# Nanobody design review: an AIG2-like target

The target is a bacterial gamma-glutamylcyclotransferase AIG2-like domain-containing protein, possibly a single domain of it: MYHFGYGSNLSIDFVKKELIPNAKFVMNGYLPNFEVQFPFWSEKRQGGFSGIMEAPGELVHGALYEVTEQELLTLDNLEGVYKDLYKRETFLVLGEDGKFHPADLYRVIDPKGPFPPSRSYVEIMLTGARGLDLDPEYIKKIEEFYRQGQ

The starting nanobody is: QVQLVESGGGSVQAGGSLRLSCAASGYISSFRTVGWFRQAPGKEREGVAALVIRYERTYYADSVKGRFTVSLDNAKNTVYLQMNSLKPEDTALYYCAAVKGSRINVLLPGSYDYWGQGTQVTVSA

Folding the sequences together gives this model.
Amino acid sequence: MYHFGYGSNLSIDFVKKELIPNAKFVMNGYLPNFEVQFPFWSEKRQGGFSGIMEAPGELVHGALYEVTEQELLTLDNLEGVYKDLYKRETFLVLGEDGKFHPADLYRVIDPKGPFPPSRSYVEIMLTGARGLDLDPEYIKKIEEFYRQGQ
Amino acid sequence: QVQLVESGGGSVQAGGSLRLSCAASGYISSFRTVGWFRQAPGKEREGVAALVIRYERTYYADSVKGRFTVSLDNAKNTVYLQMNSLKPEDTALYYCAAVKGSRINVLLPGSYDYWGQGTQVTVSA
Repeated sequence: MYHFGYGSNLSIDFVKKELIPNAKFVMNGYLPNFEVQFPFWSEKRQGGFSGIMEAPGELVHGALYEVTEQELLTLDNLEGVYKDLYKRETFLVLGEDGKFHPADLYRVIDPKGPFPPSRSYVEIMLTGARGLDLDPEYIKKIEEFYRQGQ
Repeated sequence: QVQLVESGGGSVQAGGSLRLSCAASGYISSFRTVGWFRQAPGKEREGVAALVIRYERTYYADSVKGRFTVSLDNAKNTVYLQMNSLKPEDTALYYCAAVKGSRINVLLPGSYDYWGQGTQVTVSA
């Protein structure tokens, strides 16, 4: 089963070090008709964390990981699913193989703000995006999030 | 400008093997993805195989899966396409292509910015 990462989970190193040590990156992926915003406030990082919002015609770039059921349950806990912070949802994600893959992702349950992005969080996103060689124009959007952040 | 040059084409009997090489004038590892494409007379250029260099992830068209293998030799600055169990239907001009950024479908010609001149592969019955 697949997990789609679009925020801090763009960084393979972050995912392995902080979340699921045996994470298996598979390929880059794309979620149509959504965009990234920062609708979740983090007290720890004093800034906004990423979430996806419906945006017809837009495209979220990200990473597909092959994960076990146990690894998804671990991600549920870390994403605060049981505290009603993020919810796990299954979407069709377009892989760089040109095929749609059912993948689980985490979306903010009660979006607020949006808030100024947490710069330390966006640094994780930038490291991940560059490590995945995401489209340069998409990386520029993430760099703008950093400039707007705190 | 980085240039890509294919070599290793030629004529072979059905069931035979060939290995194509793709060399770059700069470092081949400066690209994210290297793809192999082919075009038979009167047909559209089609994706054959692709390699994402950093992760050594490979992709193959269904028509060649199990017969063709794409690989990288960093020391020789070269990407190879090993073609086994060749069929007359594999007869085509074969191209190497490369791109620096991520693209949606690595087997589509439109995903690639840099192209070689091609090398002919002819498989006789």

Numbering runs sequentially along each chain, not by an antibody scheme. The site on the target spans strand residues Phe25 to Tyr30, an acidic turn within Leu94 to Gly98, and a helix end and loop from Arg130 to Pro136. All three binder CDRs reach it.

Structures and binding effects alike are computed, not measured, and may be mistaken. Each mutant is built on and compared with the template, the best design up to that point.

## 1. Position 103

This mutant has lysine in place of Arg103, a CDR3 residue whose backbone hydrogen-bonds to target Tyr30. Predicted binding is improved, and Lys103 enters the template. The backbone bond and positive charge both remain, so the contacts do not explain the gain.

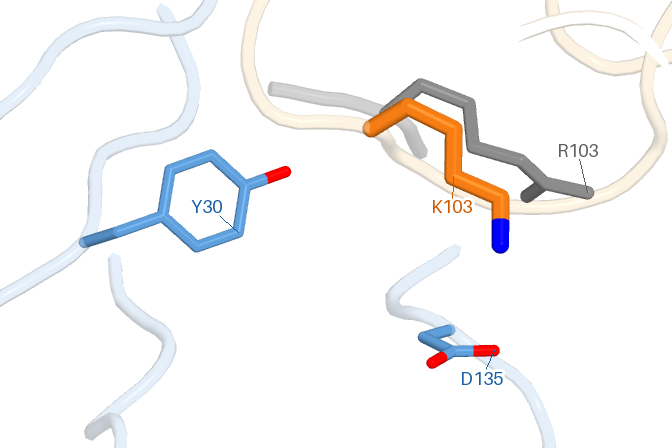
Lysine (orange) in place of binder Arg103 (gray), with target Tyr30 and Asp135 (blue). In every panel, a dashed line is a polar contact in that particular model; the text goes by what most predictions agree on, which may be fewer bonds.

## 2. Positions 102 and 106

CDR3 takes asparagine in place of Ser102 and histidine in place of Val106. The serine hydrogen-bonds to target Asn28 and Tyr30, pairs backbones with Asp133 and touches Leu134; the valine lies against target Glu96 and pairs with its backbone.

The mutant is expected to be a much weaker binder and is dropped. No reliable pose emerges. Either larger side chain might disrupt the close backbone pairing.

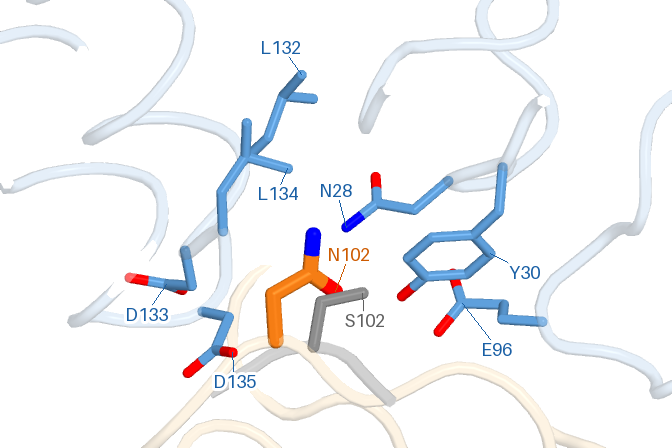
Asparagine in place of binder Ser102, overlaid on the template's pose near target Asn28, Tyr30 and Asp133.

## 3. Position 59

Arginine goes in place of Tyr59, whose ring in CDR2 rests against target Glu96 and Asp97. The replacement is predicted to be very harmful, so tyrosine stays. The complex cannot be modelled with confidence. Although a cation seems suited to these acids, the flat ring probably supplies packing that charge cannot replace.

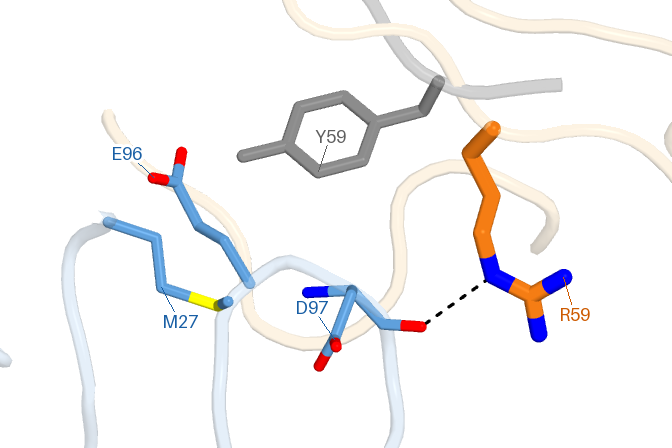
Arginine in place of binder Tyr59, with target Met27, Glu96 and Asp97.

## 4. Position 102

Here methionine stands in place of Ser102, the CDR3 hydrogen-bond partner of target Asn28, Tyr30 and Asp133. Predicted binding is sharply reduced, and the template keeps serine. The mutant has no dependable pose; methionine lacks the hydroxyl and is probably too long for this polar niche.

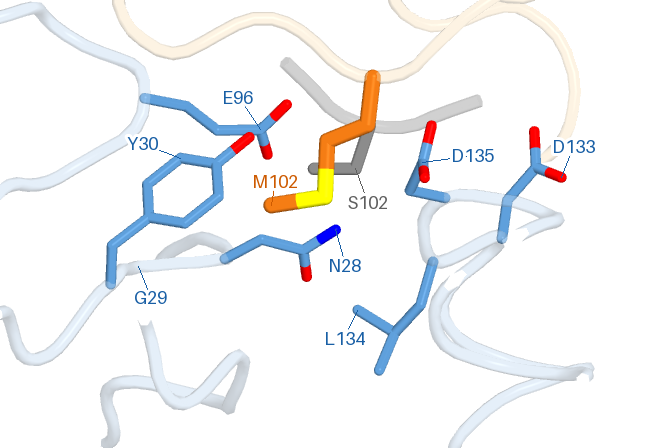
Methionine in place of binder Ser102, with target Asn28, Tyr30 and Asp133.

## 5. Positions 54 and 102

This mutant combines histidine in place of Arg54 with isoleucine in place of Ser102. From CDR2, the arginine forms a salt bridge with target Asp133, and touches Gly131 and bonds to its backbone. The serine meets the same target loop.

The result is a far poorer predicted binder, with uncertain placement, and is set aside. A lost salt bridge, a branched group crowding position 102, or both could be responsible.

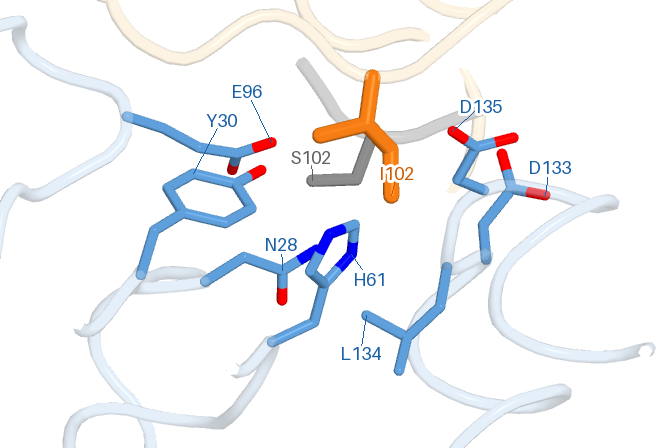
Isoleucine in place of binder Ser102, with target Asn28, Tyr30 and Asp133.

## 6. Positions 32 and 104

The replacements are serine in place of Arg32 in CDR1 and proline in place of Ile104 in CDR3. The arginine makes a salt bridge to target Glu96, bonds to the Leu132 backbone and touches Asp133. The isoleucine lies on target Tyr30 and Leu94.

The pair is predicted to be harmless but offers no clear gain, so the template stands. Pro104 keeps the isoleucine's partners, while Ser32 only grazes target Asp133. Binder Ser102 gains a hydrogen bond to target Glu96, while binder Tyr55 and Val106 lose packing against target Ile12 and Glu96, respectively. The salt bridge appears dispensable in this setting.

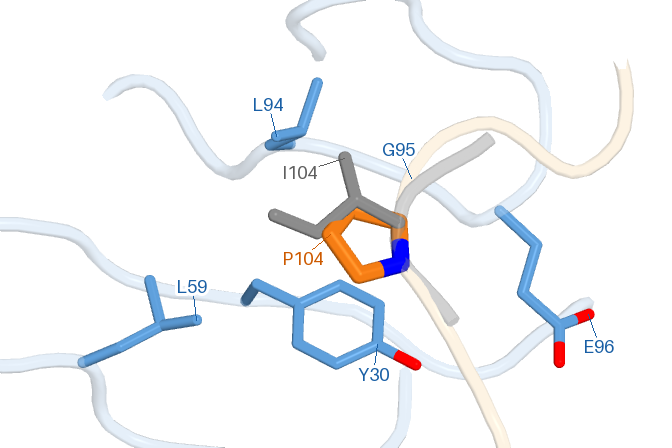
Proline in place of binder Ile104, with target Tyr30, Leu94 and Glu96.

## 7. Positions 55 and 105

Arginine goes in place of Tyr55 in CDR2, and proline in place of Asn105 in CDR3. The tyrosine contacts target Ile12 and Phe25 and bonds to the Gly131 backbone; the asparagine sits against target Gly98.

This mutant is expected to be a stronger binder and becomes the template. The new residues keep those contacts, except with target Ile12. Binder Ile104 adds packing against target Asn28 and Gly29 and a backbone bond to Tyr30. Binder Arg32 and Ser102 lose their bonds to target Leu132 and Tyr30, respectively, and binder Arg57 its packing against target Val26. Proline may stiffen CDR3 in a useful shape, though neither replacement is tested alone.

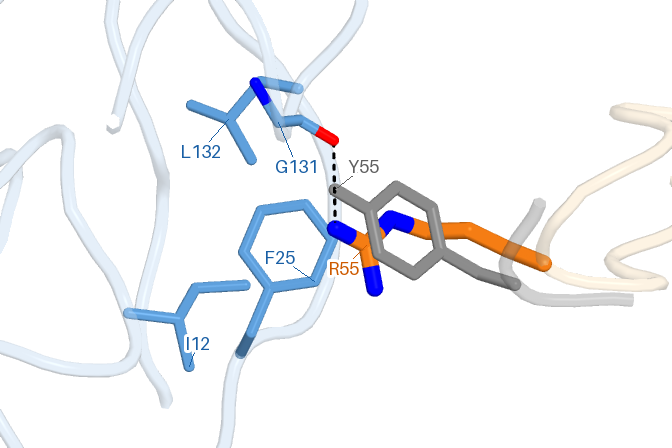
Arginine in place of binder Tyr55, with target Ile12, Phe25 and Gly131.

## 8. Positions 32 and 101

This mutant carries glutamine in place of Arg32 and lysine in place of Gly101. The arginine pairs with target Glu96 and touches Asp133; the CDR3 glycine skims target Asp133, Leu134 and Pro136.

Predicted binding is greatly reduced, no convincing pose is found, and neither replacement is kept. Since mutant 6 tolerates losing Arg32, crowding by lysine is a plausible cause, but it is not isolated.

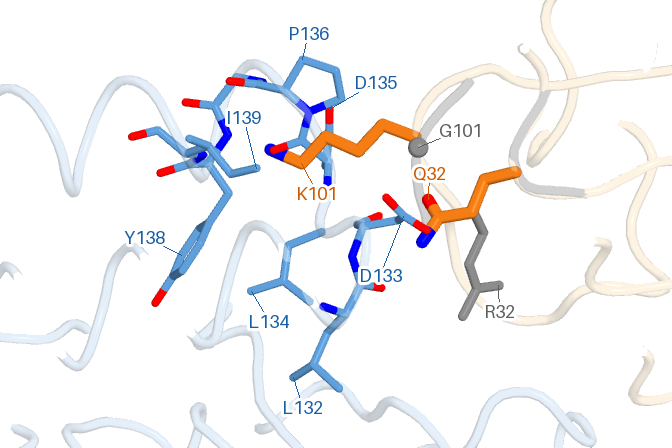
Glutamine and lysine in place of binder Arg32 and Gly101, overlaid on the template's pose beside target Leu132 to Ile139.

## 9. Position 104

Leucine stands in place of Ile104, which contacts target Asn28, Gly29, Tyr30, Leu94 and Glu96 and bonds through its backbone to Tyr30. The replacement is predicted to be helpful and joins the template.

Leu104 retains only the backbone bond. However, binder Ser102 regains its bond to target Tyr30 and pairs backbones with Asp135, while losing contact with Leu134. Binder Lys103 now rests against target Asp135. Moving the side-chain branch away from the backbone may let the neighbouring residues settle more favorably.

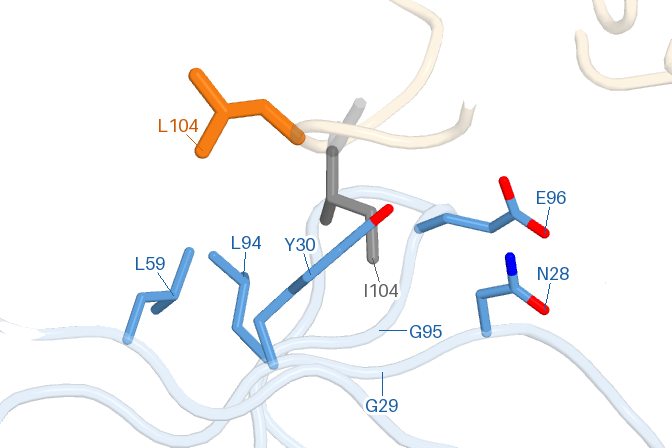
Leucine in place of binder Ile104, with target Asn28, Tyr30 and Leu94.

## 10. Position 55

Valine goes in place of Arg55, which in this template leans on target Phe25. The mutant is a much poorer predicted binder, and arginine stays.

The pose shifts, with Val55 touching target Asp133 instead. Binder Arg32 now forms a salt bridge with that aspartate, binder Arg54 moves its hydrogen bond from the backbone of target Gly131 to Arg130, and binder Arg57 loses its bond to target Val26. Valine is probably too short to reach target Phe25 as tyrosine and arginine do.

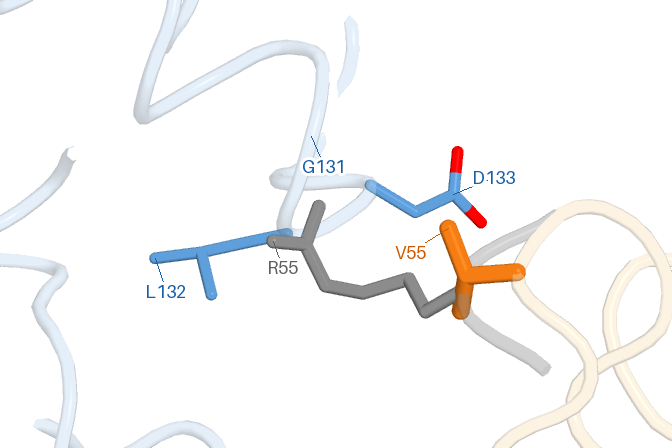
Valine in place of binder Arg55, with the old binder overlaid on the new pose near target Gly131, Leu132 and Asp133.

## 11. Position 101

CDR3 receives isoleucine in place of Gly101, which brushes target Asp133 to Pro136. This is predicted to be highly harmful, and glycine is retained. No trustworthy pose results. The loop may need glycine's small size or its backbone freedom to pass so close to the target.

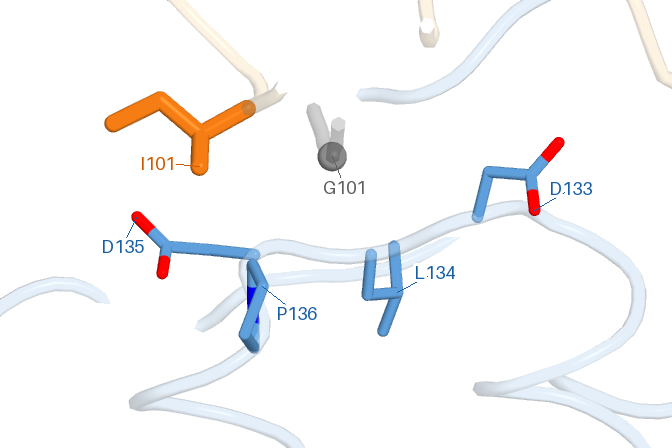
Isoleucine in place of binder Gly101, with target Asp133 to Pro136.

## 12. Positions 103 and 105

Serines go in place of Lys103 and Pro105. The lysine touches target Asp135, and the proline nestles among target Tyr30, Leu94, Glu96 and Gly98.

Predicted binding is strongly reduced, leaving the template as it is. Ser105 makes only glancing contact with target Glu96 to Gly98. New hydrogen bonds, from the Ser103 backbone to target Tyr30 and from binder Arg32 to the backbone of target Leu132, do not compensate. Losing proline's packing and rigidity may matter, as may losing a positive charge beside an aspartate.

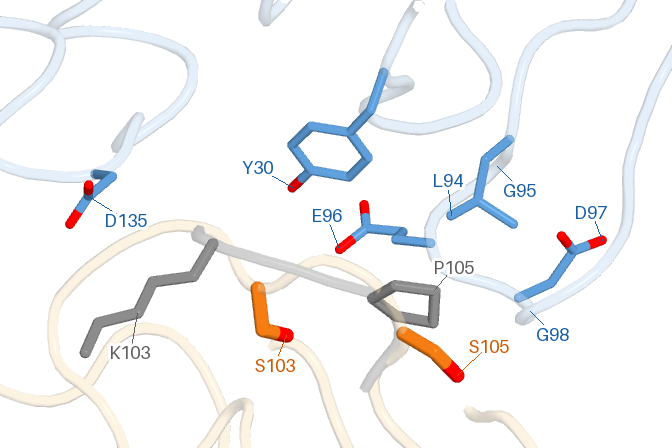
Serines in place of binder Lys103 and Pro105, with target Tyr30, Leu94 to Gly98 and Asp135.

## 13. Positions 32 and 55

This mutant has asparagine in place of Arg32, which contacts target Glu96 and Asp133, and valine in place of Arg55, which contacts target Phe25. It is expected to be a far weaker binder and is discarded. Its placement is unresolved. Valine alone could account for the result, as mutant 10 suggests, so the asparagine's effect is unknown.

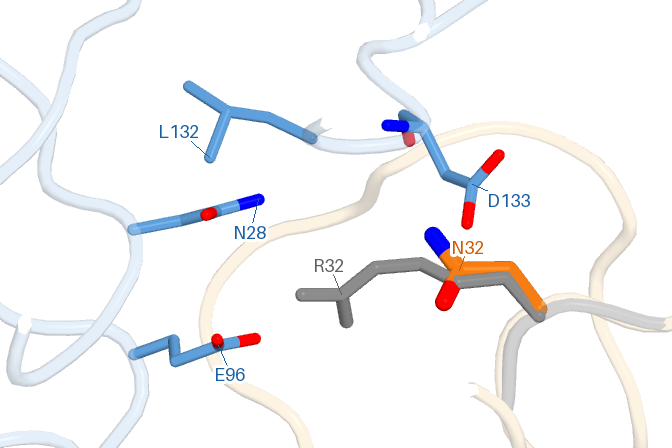
Asparagine in place of binder Arg32, overlaid on the template's pose near target Glu96, Leu132 and Asp133.

## 14. Positions 55 and 57

CDR2 takes valine in place of Arg55 and phenylalanine in place of Arg57. These arginines respectively rest on target Phe25 and hydrogen-bond to the backbone of target Val26.

The pair is predicted to be very harmful and is not adopted. No credible complex emerges. Phenylalanine's side chain cannot donate that bond, so both holds on the strand may be gone, although valine alone may explain the loss.

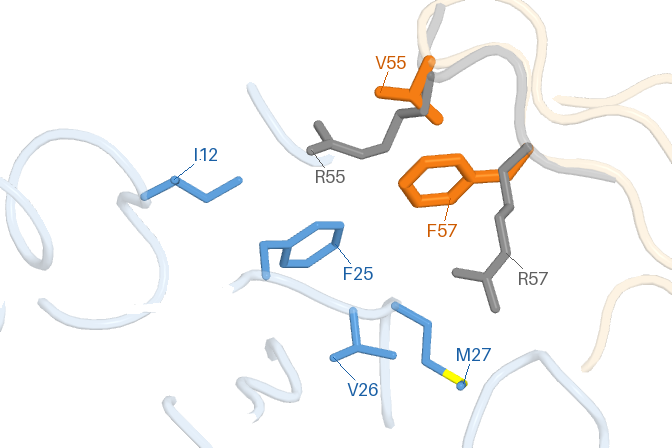
Valine and phenylalanine in place of binder Arg55 and Arg57, overlaid on the template's pose near target Phe25 and Val26.

## 15. Positions 32 and 105

Tyrosine goes in place of Arg32, the salt-bridge partner of target Glu96, and phenylalanine in place of Pro105, which sits against target Tyr30, Leu94 and the acidic turn. A far poorer predicted binder results, without a settled pose, and the template is kept. Either ring might crowd the interface, and removing proline may also loosen CDR3.

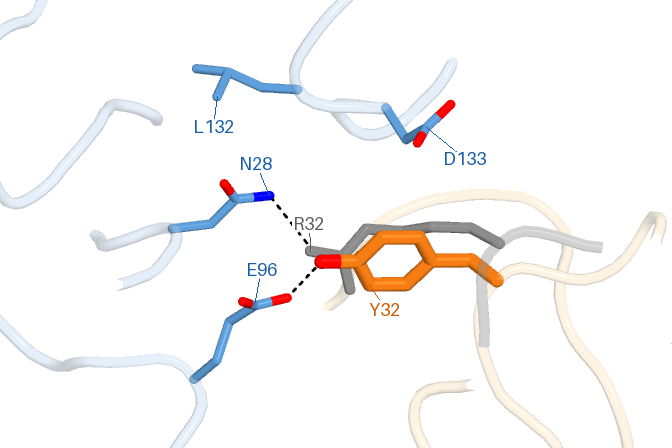
Tyrosine in place of binder Arg32, with target Asn28, Glu96 and Asp133.

## 16. Position 102

Arginine stands in place of Ser102, which bonds to target Asn28 and Tyr30 and pairs backbones with Asp133 and Asp135. Predicted binding is severely reduced, so serine remains. The binder cannot be placed reliably. Despite the nearby acids, arginine probably overfills the space, as methionine seems to.

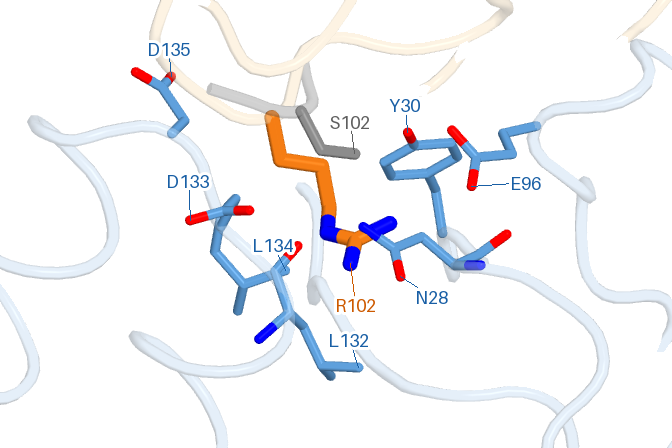
Arginine in place of binder Ser102, overlaid on the template's pose near target Asn28, Tyr30, Asp133 and Asp135.

## What the predictions favor

The best design is mutant 9, a far better predicted binder than the start, carrying Arg55, Lys103, Leu104 and Pro105: QVQLVESGGGSVQAGGSLRLSCAASGYISSFRTVGWFRQAPGKEREGVAALVIRRERTYYADSVKGRFTVSLDNAKNTVYLQMNSLKPEDTALYYCAAVKGSKLPVLLPGSYDYWGQGTQVTVSA

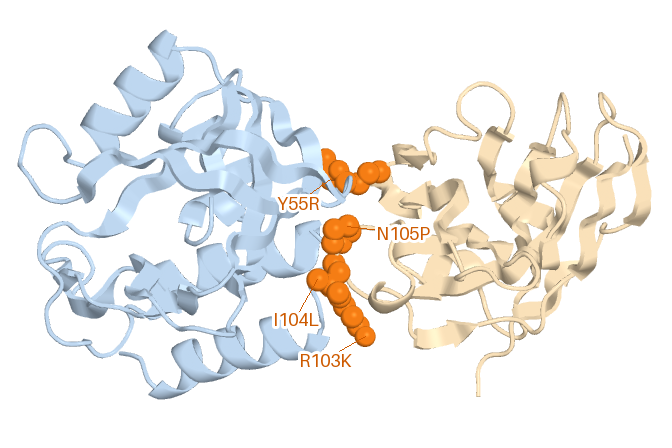
The final complex, with the target pale blue, the binder pale orange and side chains that differ from the start as orange spheres.

The predictions favor a CDR3 that lies close enough to bond through its backbone, at binder Ser102, Leu104 and Val106. They prefer glycine at 101 and serine's small hydroxyl group at 102; every mutant enlarging either fares much worse. Lysine at 103 and leucine at 104 each improve predicted binding. Proline suits 105, against target Tyr30 and Leu94, though its contribution is never isolated.

In CDR2, the favored pattern is a side chain at 55 long enough to reach target Phe25, and tyrosine at 59 against the acidic turn. Binder Arg54 and Arg57 donate hydrogen bonds to the target backbone, with Arg54 also pairing with target Asp133, but both are replaced only in combinations. Binder Arg32 looks less essential.

The changes to avoid are bulk at binder positions 101 and 102, a short side chain such as valine at 55, and positive charge added at the expense of fit simply because the site is acidic.